# Shaping a minibinder against an EthD domain-containing protein

The surface that the binder covers on this EthD domain-containing protein consists of several β-strands, the end of a helix with its adjoining loop, and a proline-rich stretch near the C-terminus. The binder is a 74-residue miniprotein containing both helices and strands.

Target sequence: MATAVTSVVKESTTPTKQFWTWIVLTRRKEDVSREEFAWHYHEIHPKLARRVPGLISYHQNLLCPTPGPESSIDSGFDACSEYTYVSEEAYAKATETEEWKELDRDSKEFIDMGHIVSFSVQSSVSWLPVPAQ

Starting binder sequence: MVIVVNSAEAAAKVVEVGERRGYTVEWEVVDEEEGYTAVFLEGDPDLEETLEEVYEAVPEEDIVAVFPYAPRLR

A model of the two together, with the target as the first chain:
Amino acid sequence: MATAVTSVVKESTTPTKQFWTWIVLTRRKEDVSREEFAWHYHEIHPKLARRVPGLISYHQNLLCPTPGPESSIDSGFDACSEYTYVSEEAYAKATETEEWKELDRDSKEFIDMGHIVSFSVQSSVSWLPVPAQ
Amino acid sequence: MVIVVNSAEAAAKVVEVGERRGYTVEWEVVDEEEGYTAVFLEGDPDLEETLEEVYEAVPEEDIVAVFPYAPRLR
Repeated sequence: MATAVTSVVKESTTPTKQFWTWIVLTRRKEDVSREEFAWHYHEIHPKLARRVPGLISYHQNLLCPTPGPESSIDSGFDACSEYTYVSEEAYAKATETEEWKELDRDSKEFIDMGHIVSFSVQSSVSWLPVPAQ
Repeated sequence: MVIVVNSAEAAAKVVEVGERRGYTVEWEVVDEEEGYTAVFLEGDPDLEETLEEVYEAVPEEDIVAVFPYAPRLR
């Protein structure tokens, strides 16, 4: 039984398509400051990511405290990254490329590679921005 | 932003819109079987006006997805 919420395609201008997204939670290496991590994450890593064949979207999320008490939950992570491909096969092909390997090597410069949580997800866009006519 | 379309003709129209509006534009075929092309528009855009123009130029059935979070251009 399909229980998925479906956007009304007739009102949306885009057919629903599932993409493949790798979501990864990371934290800085012990000897990397929060400022250095953020700089590398925003200034270095995406320049390598954009070279990876097949990568459609790279969404970078630096984790920040939930509004409210400053002592809100410490997740133990510094970033949540989203890498989107047309399919899992596209991702698998990408991992065989030198561009992906360079990106992976760069991760080792600022990310604690022993403390990673990741998810492979089927992602879809339920609504596309539709400008008023 | 990234606009994924399902034909070369649709991709060409998105490229034309992006170039006319001053974006740096690149594209990549991301699924040869389905014919999907991702068109990357990088710049300091008015996203709403740009999307309005894209939807005017490209049949809606040809637009597969829009992602506001593009990797930086290659």

All structures and outcomes here are computed rather than measured, and real binding may differ. Each design is made from, and compared with, the best one so far, called the baseline. Mutations always refer to the binder.

## 1. F67Y/A70E

In summary, F67Y/A70E is a predicted setback. Binder F67 lies against target F19, I56, S57, T84 and V125, whereas binder A70 only grazes target Y58. The variant cannot be placed reliably on the target. Burying a hydroxyl in a largely nonpolar patch may be costly, but the new glutamate could also be responsible.

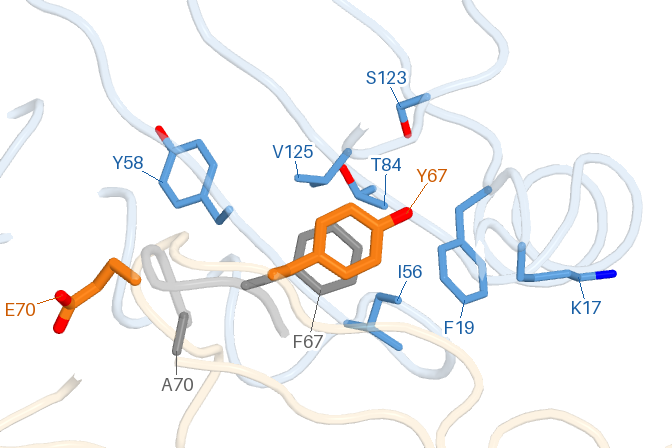
F67Y/A70E near target F19, I56, Y58 and V125, with old side chains gray, new ones orange and target residues blue. Each close-up shows one of several predicted models, with close polar atoms joined by dashes; the text goes by what most predictions agree on, which may be fewer bonds.

## 2. G18L/Y69W

The G18L/Y69W variant is predicted to bind the target better, and becomes the baseline. Binder Y69 only skims target S57, Y58 and H59. Its replacement, W69, forms hydrogen bonds with all three, including a backbone pairing with Y58, and rests against H59. Binder position 18 has no lasting contact either way, although leucine may stabilize the first helix. The contacts point to the tryptophan, but neither mutation is tested alone.

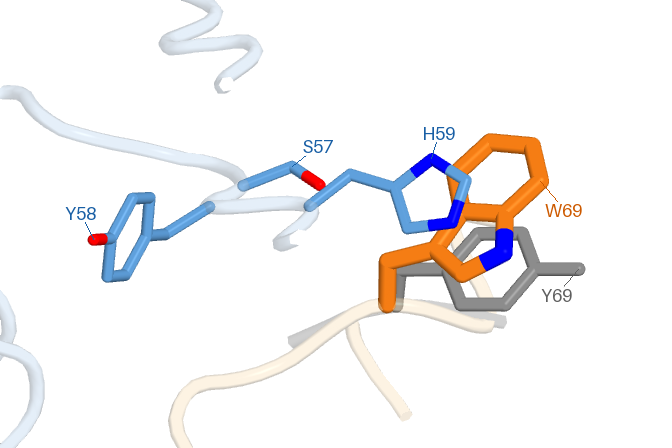
Y69W beside target S57, Y58 and H59.

## 3. D31N/E52D

With D31N/E52D, the binder is expected to be looser than the baseline. Binder D31 leans on target V86, while binder E52, initially against target P131, has no persistent contact in this baseline. No dependable arrangement emerges for the variant, so the cost of these conservative changes is unexplained.

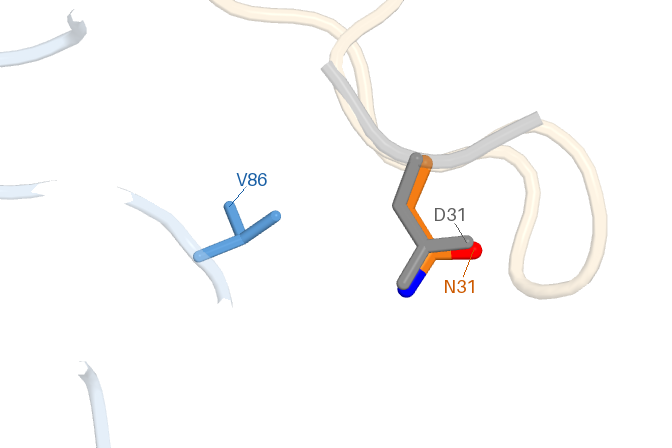
D31N beside target V86.

## 4. P71R

Where P71R is made, predicted affinity falls sharply. Binder P71 sits in a loop against target R50, and the variant's placement is uncertain. Arginine would remove proline's backbone restraint and bring a positive charge near another, either of which could unsettle the loop.

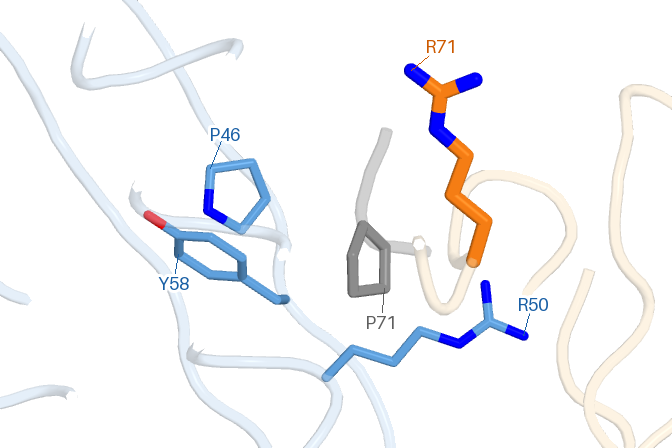
P71R, laid onto the baseline's pose, with target P46, R50 and Y58.

## 5. E28L/W69M

The design under evaluation is E28L/W69M, and it is modelled as a far looser binder than the baseline. Binder E28 touches target P53 and hydrogen-bonds to the backbone of target G54, a bond that a leucine side chain cannot make. Methionine, in turn, lacks the flat ring that binder W69 offers target H59. The variant has no trustworthy pose, and the two effects cannot be separated.

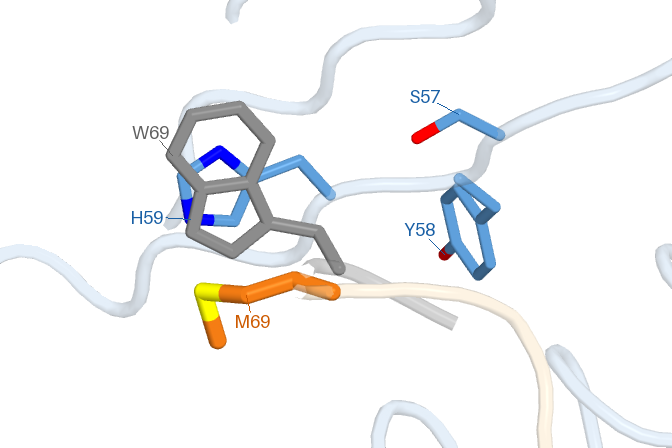
W69M with target S57, Y58 and H59.

## 6. E26F

E26F amounts to a neutral change in predicted binding, and is not retained. Binder E26, on the second strand, has no consistent target partner, and phenylalanine merely brushes target R50. Binder Y55 also gains contact with target V130, without evident benefit.

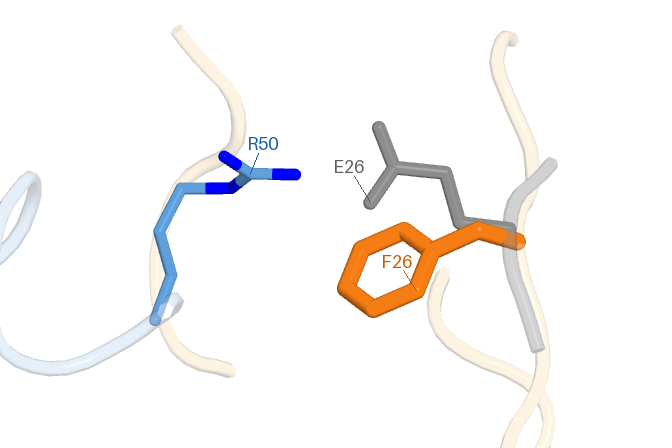
E26F near target R50.

## 7. E60R/F67Y

The E60R/F67Y variant is computed to bind much worse. Binder E60 only just reaches target V130, whereas binder F67 occupies the patch around target F19 and I56. The variant cannot be positioned with confidence. Both designs containing F67Y fare poorly, which casts suspicion on the hydroxyl, though each carries a second mutation.

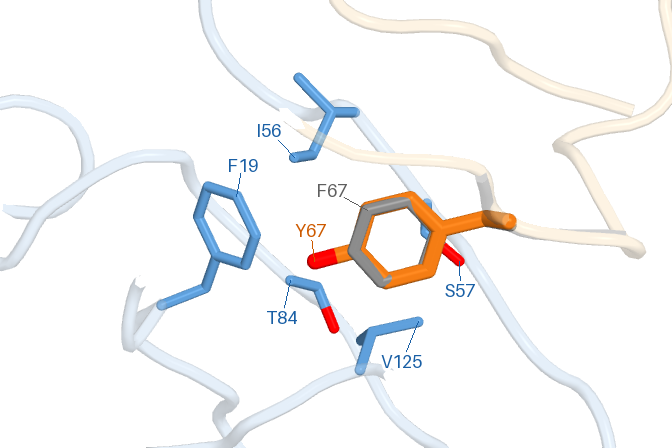
F67Y among target F19, I56, S57, T84 and V125.

## 8. F40Q

For F40Q, the prediction is a looser binder than the baseline. Binder F40, on the third strand, presses against target I56, and with glutamine the binding geometry becomes unclear. A polar amide is probably a poor substitute for an aromatic ring beside this aliphatic side chain.

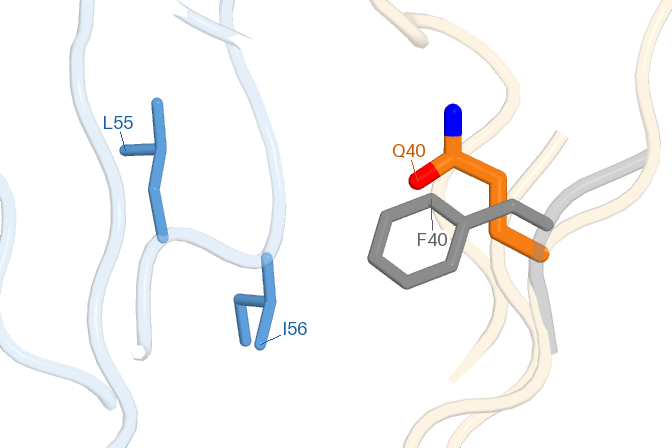
F40Q beside target L55 and I56.

## 9. A65L

Where A65L is introduced, modelled affinity drops steeply. Binder A65, on the fourth strand, nestles against target F19 and V125, and the variant finds no convincing fit. Leucine suits these neighbors chemically, so the likely difficulty is a lack of room for much more than a methyl group.

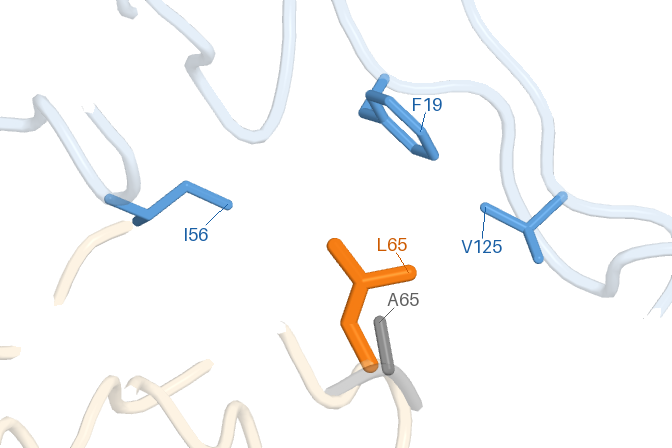
A65L with target F19, I56 and V125.

## 10. E60D

Here E60D is evaluated, and the resulting binder is predicted to be about as tight as the baseline. In place of a marginal contact with target V130, the shorter acid forms a salt bridge with target K10, while binder E28 loses contact with target P53. Surface salt bridges often yield little because water competes for both charges, which may apply here. The baseline is unchanged.

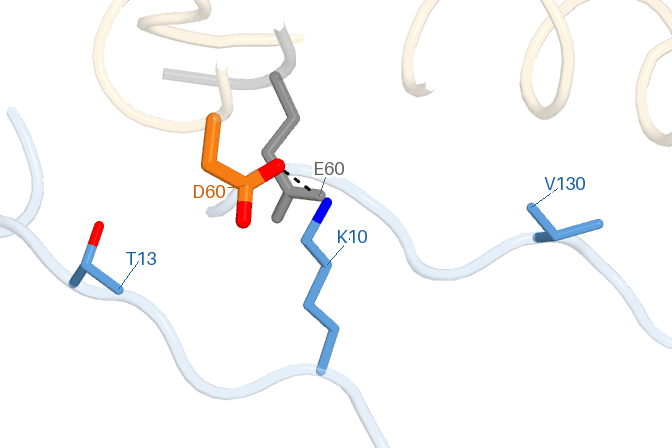
E60D with target K10, T13 and V130.

## 11. E60R/A65L

Taken together, E60R/A65L is a large predicted setback. No reliable pose shows what becomes of binder E60's light touch on target V130, or of binder A65's fit against target F19 and V125. Because A65L alone is similarly damaging, the result says little about the arginine.

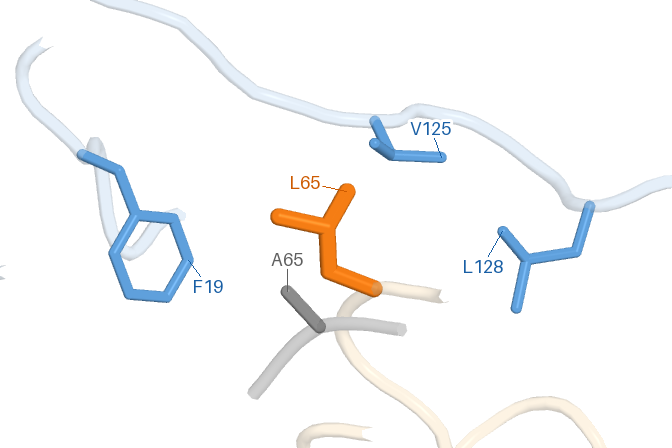
A65L near target F19, V125 and L128.

## 12. L51W

The L51W variant is expected to bind better, and is carried forward. Binder L51, in the second helix, meets target P129 in the starting design but no longer does so consistently in the baseline. Tryptophan restores this contact, plausibly because its broad ring reaches farther and pairs well with proline. Elsewhere, binder V4 and V30 gain contacts with target F19 and V86, respectively, and binder R74 gains a backbone hydrogen bond to target R50.

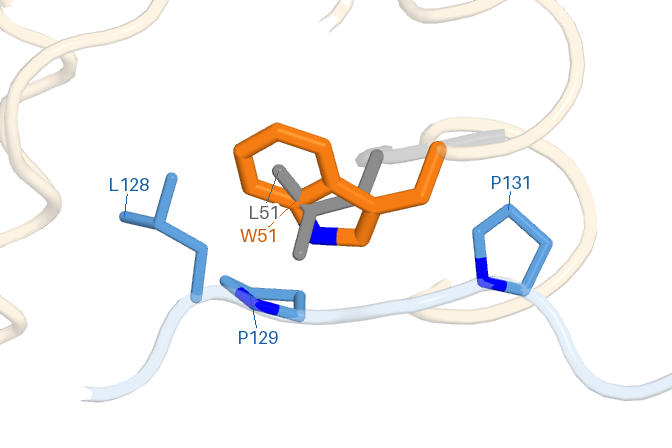
L51W beside target L128, P129 and P131.

## 13. E48D

With E48D, the binder is computed to be tighter than the baseline, and the mutation is kept. Binder E48, in a loop, makes glancing contact with target A132, whereas aspartate has no stable partner. Binder R74 also ceases to lie against target R50. These contacts do not explain the gain.

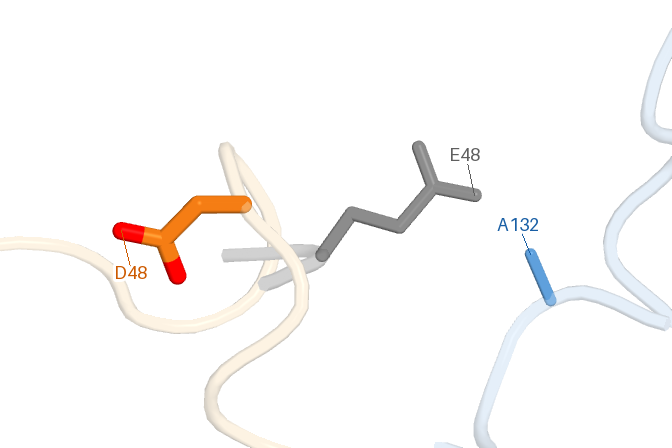
E48D near target A132.

## 14. A70S

Where A70S is made, predicted affinity climbs, giving a new baseline. Neither residue holds a steady contact with the target. Serine might favor a useful loop conformation next to binder W69, but this is conjecture.

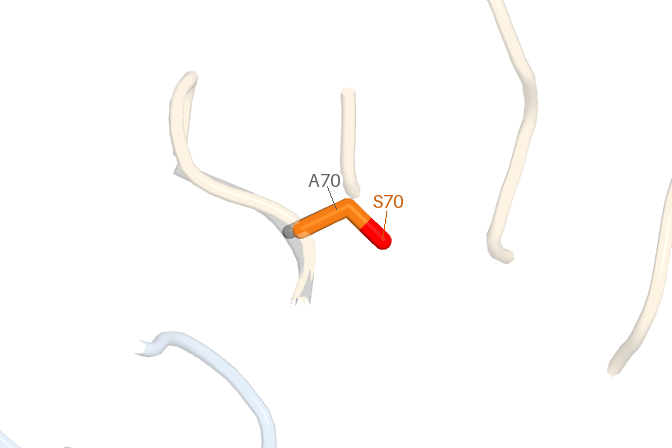
A70S, with no target residue close enough to be drawn.

## 15. E28D

The mutation examined is E28D, and the modelled binder is about as tight as the baseline, which stays in place. The shorter side chain gives up the hydrogen bond to the backbone of target G54, and binder R72 loses its bond to the backbone of target R50. Neither bond therefore appears essential.

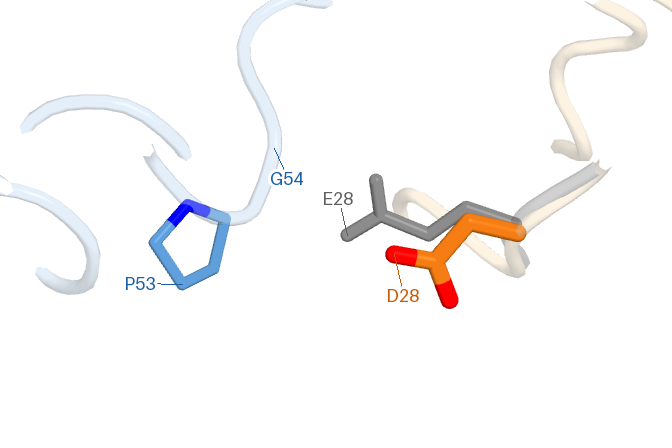
E28D near target P53 and G54.

## 16. E28Y/F40T

In sum, E28Y/F40T is a severe setback in predicted binding. Binder Y28 hydrogen-bonds to the target backbone at L55 instead of G54, and binder T40 loses the contact that phenylalanine makes with target I56. Binder R72 disengages from target R50 as binder P71 moves against it. Given the F40Q result, losing the ring probably contributes, although the tyrosine may add to the cost.

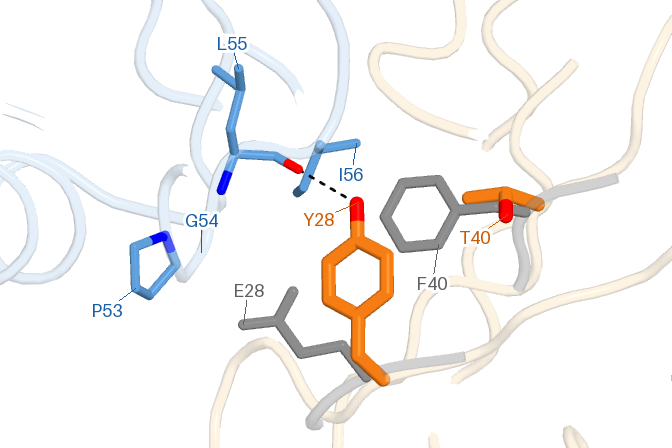
E28Y/F40T with target P53, G54, L55 and I56.

## 17. Y55F

The Y55F variant is predicted to bind about the same, and is not adopted. Binder Y55, in the second helix, lies against target P129 and P131 and hydrogen-bonds to the P129 backbone. Phenylalanine loses that bond but keeps both prolines and adds target V130, while binder R72 loses its bond to target R50. The ring seems to matter more than the hydroxyl.

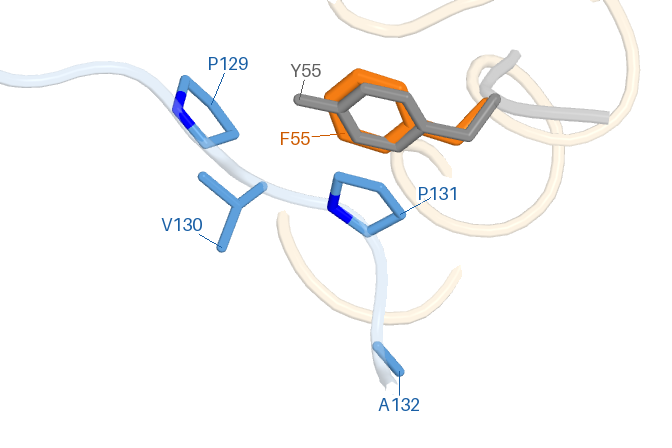
Y55F beside target P129, V130, P131 and A132.

## The resulting design and the preferences of the target

The best design is the fourteenth, which carries G18L/E48D/L51W/Y69W/A70S. It is predicted to bind far better than the starting binder, and its interface is modelled with confidence.

Final binder sequence: MVIVVNSAEAAAKVVEVLERRGYTVEWEVVDEEEGYTAVFLEGDPDLDETWEEVYEAVPEEDIVAVFPWSPRLR

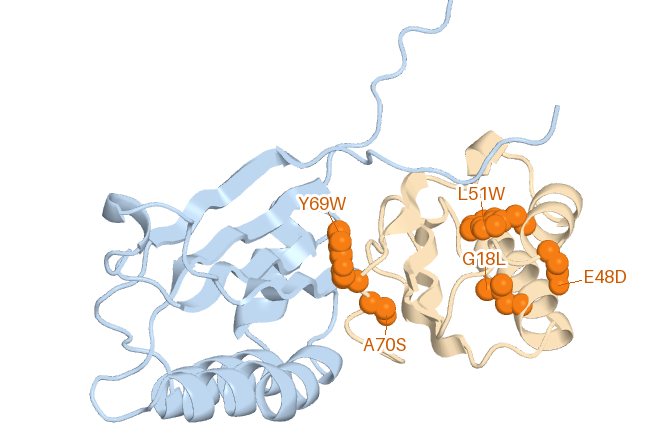
The final complex, with the target pale blue, the binder pale orange and side chains that differ from the start as orange spheres.

The predictions favor a closely fitted nonpolar center, in which binder F40, A65 and F67 cover the patch formed by target F19, I56 and V125. To one side, they favor tryptophan at binder position 69, introduced together with L18, along target S57 to H59, followed by proline at binder position 71. To the other, they favor aromatic rings against the target's C-terminal prolines, with tryptophan at binder position 51 and either tyrosine or phenylalanine at 55. Binder D48 and S70 help without steady contacts, whereas gaining or losing a peripheral polar bond, as with E60D or E28D, changes little.

The same predictions argue against a bulky residue at binder position 65, a polar one at 40 and arginine at 71. Tyrosine at 67 and methionine at 69 also appear best avoided, although that evidence comes only from paired mutations.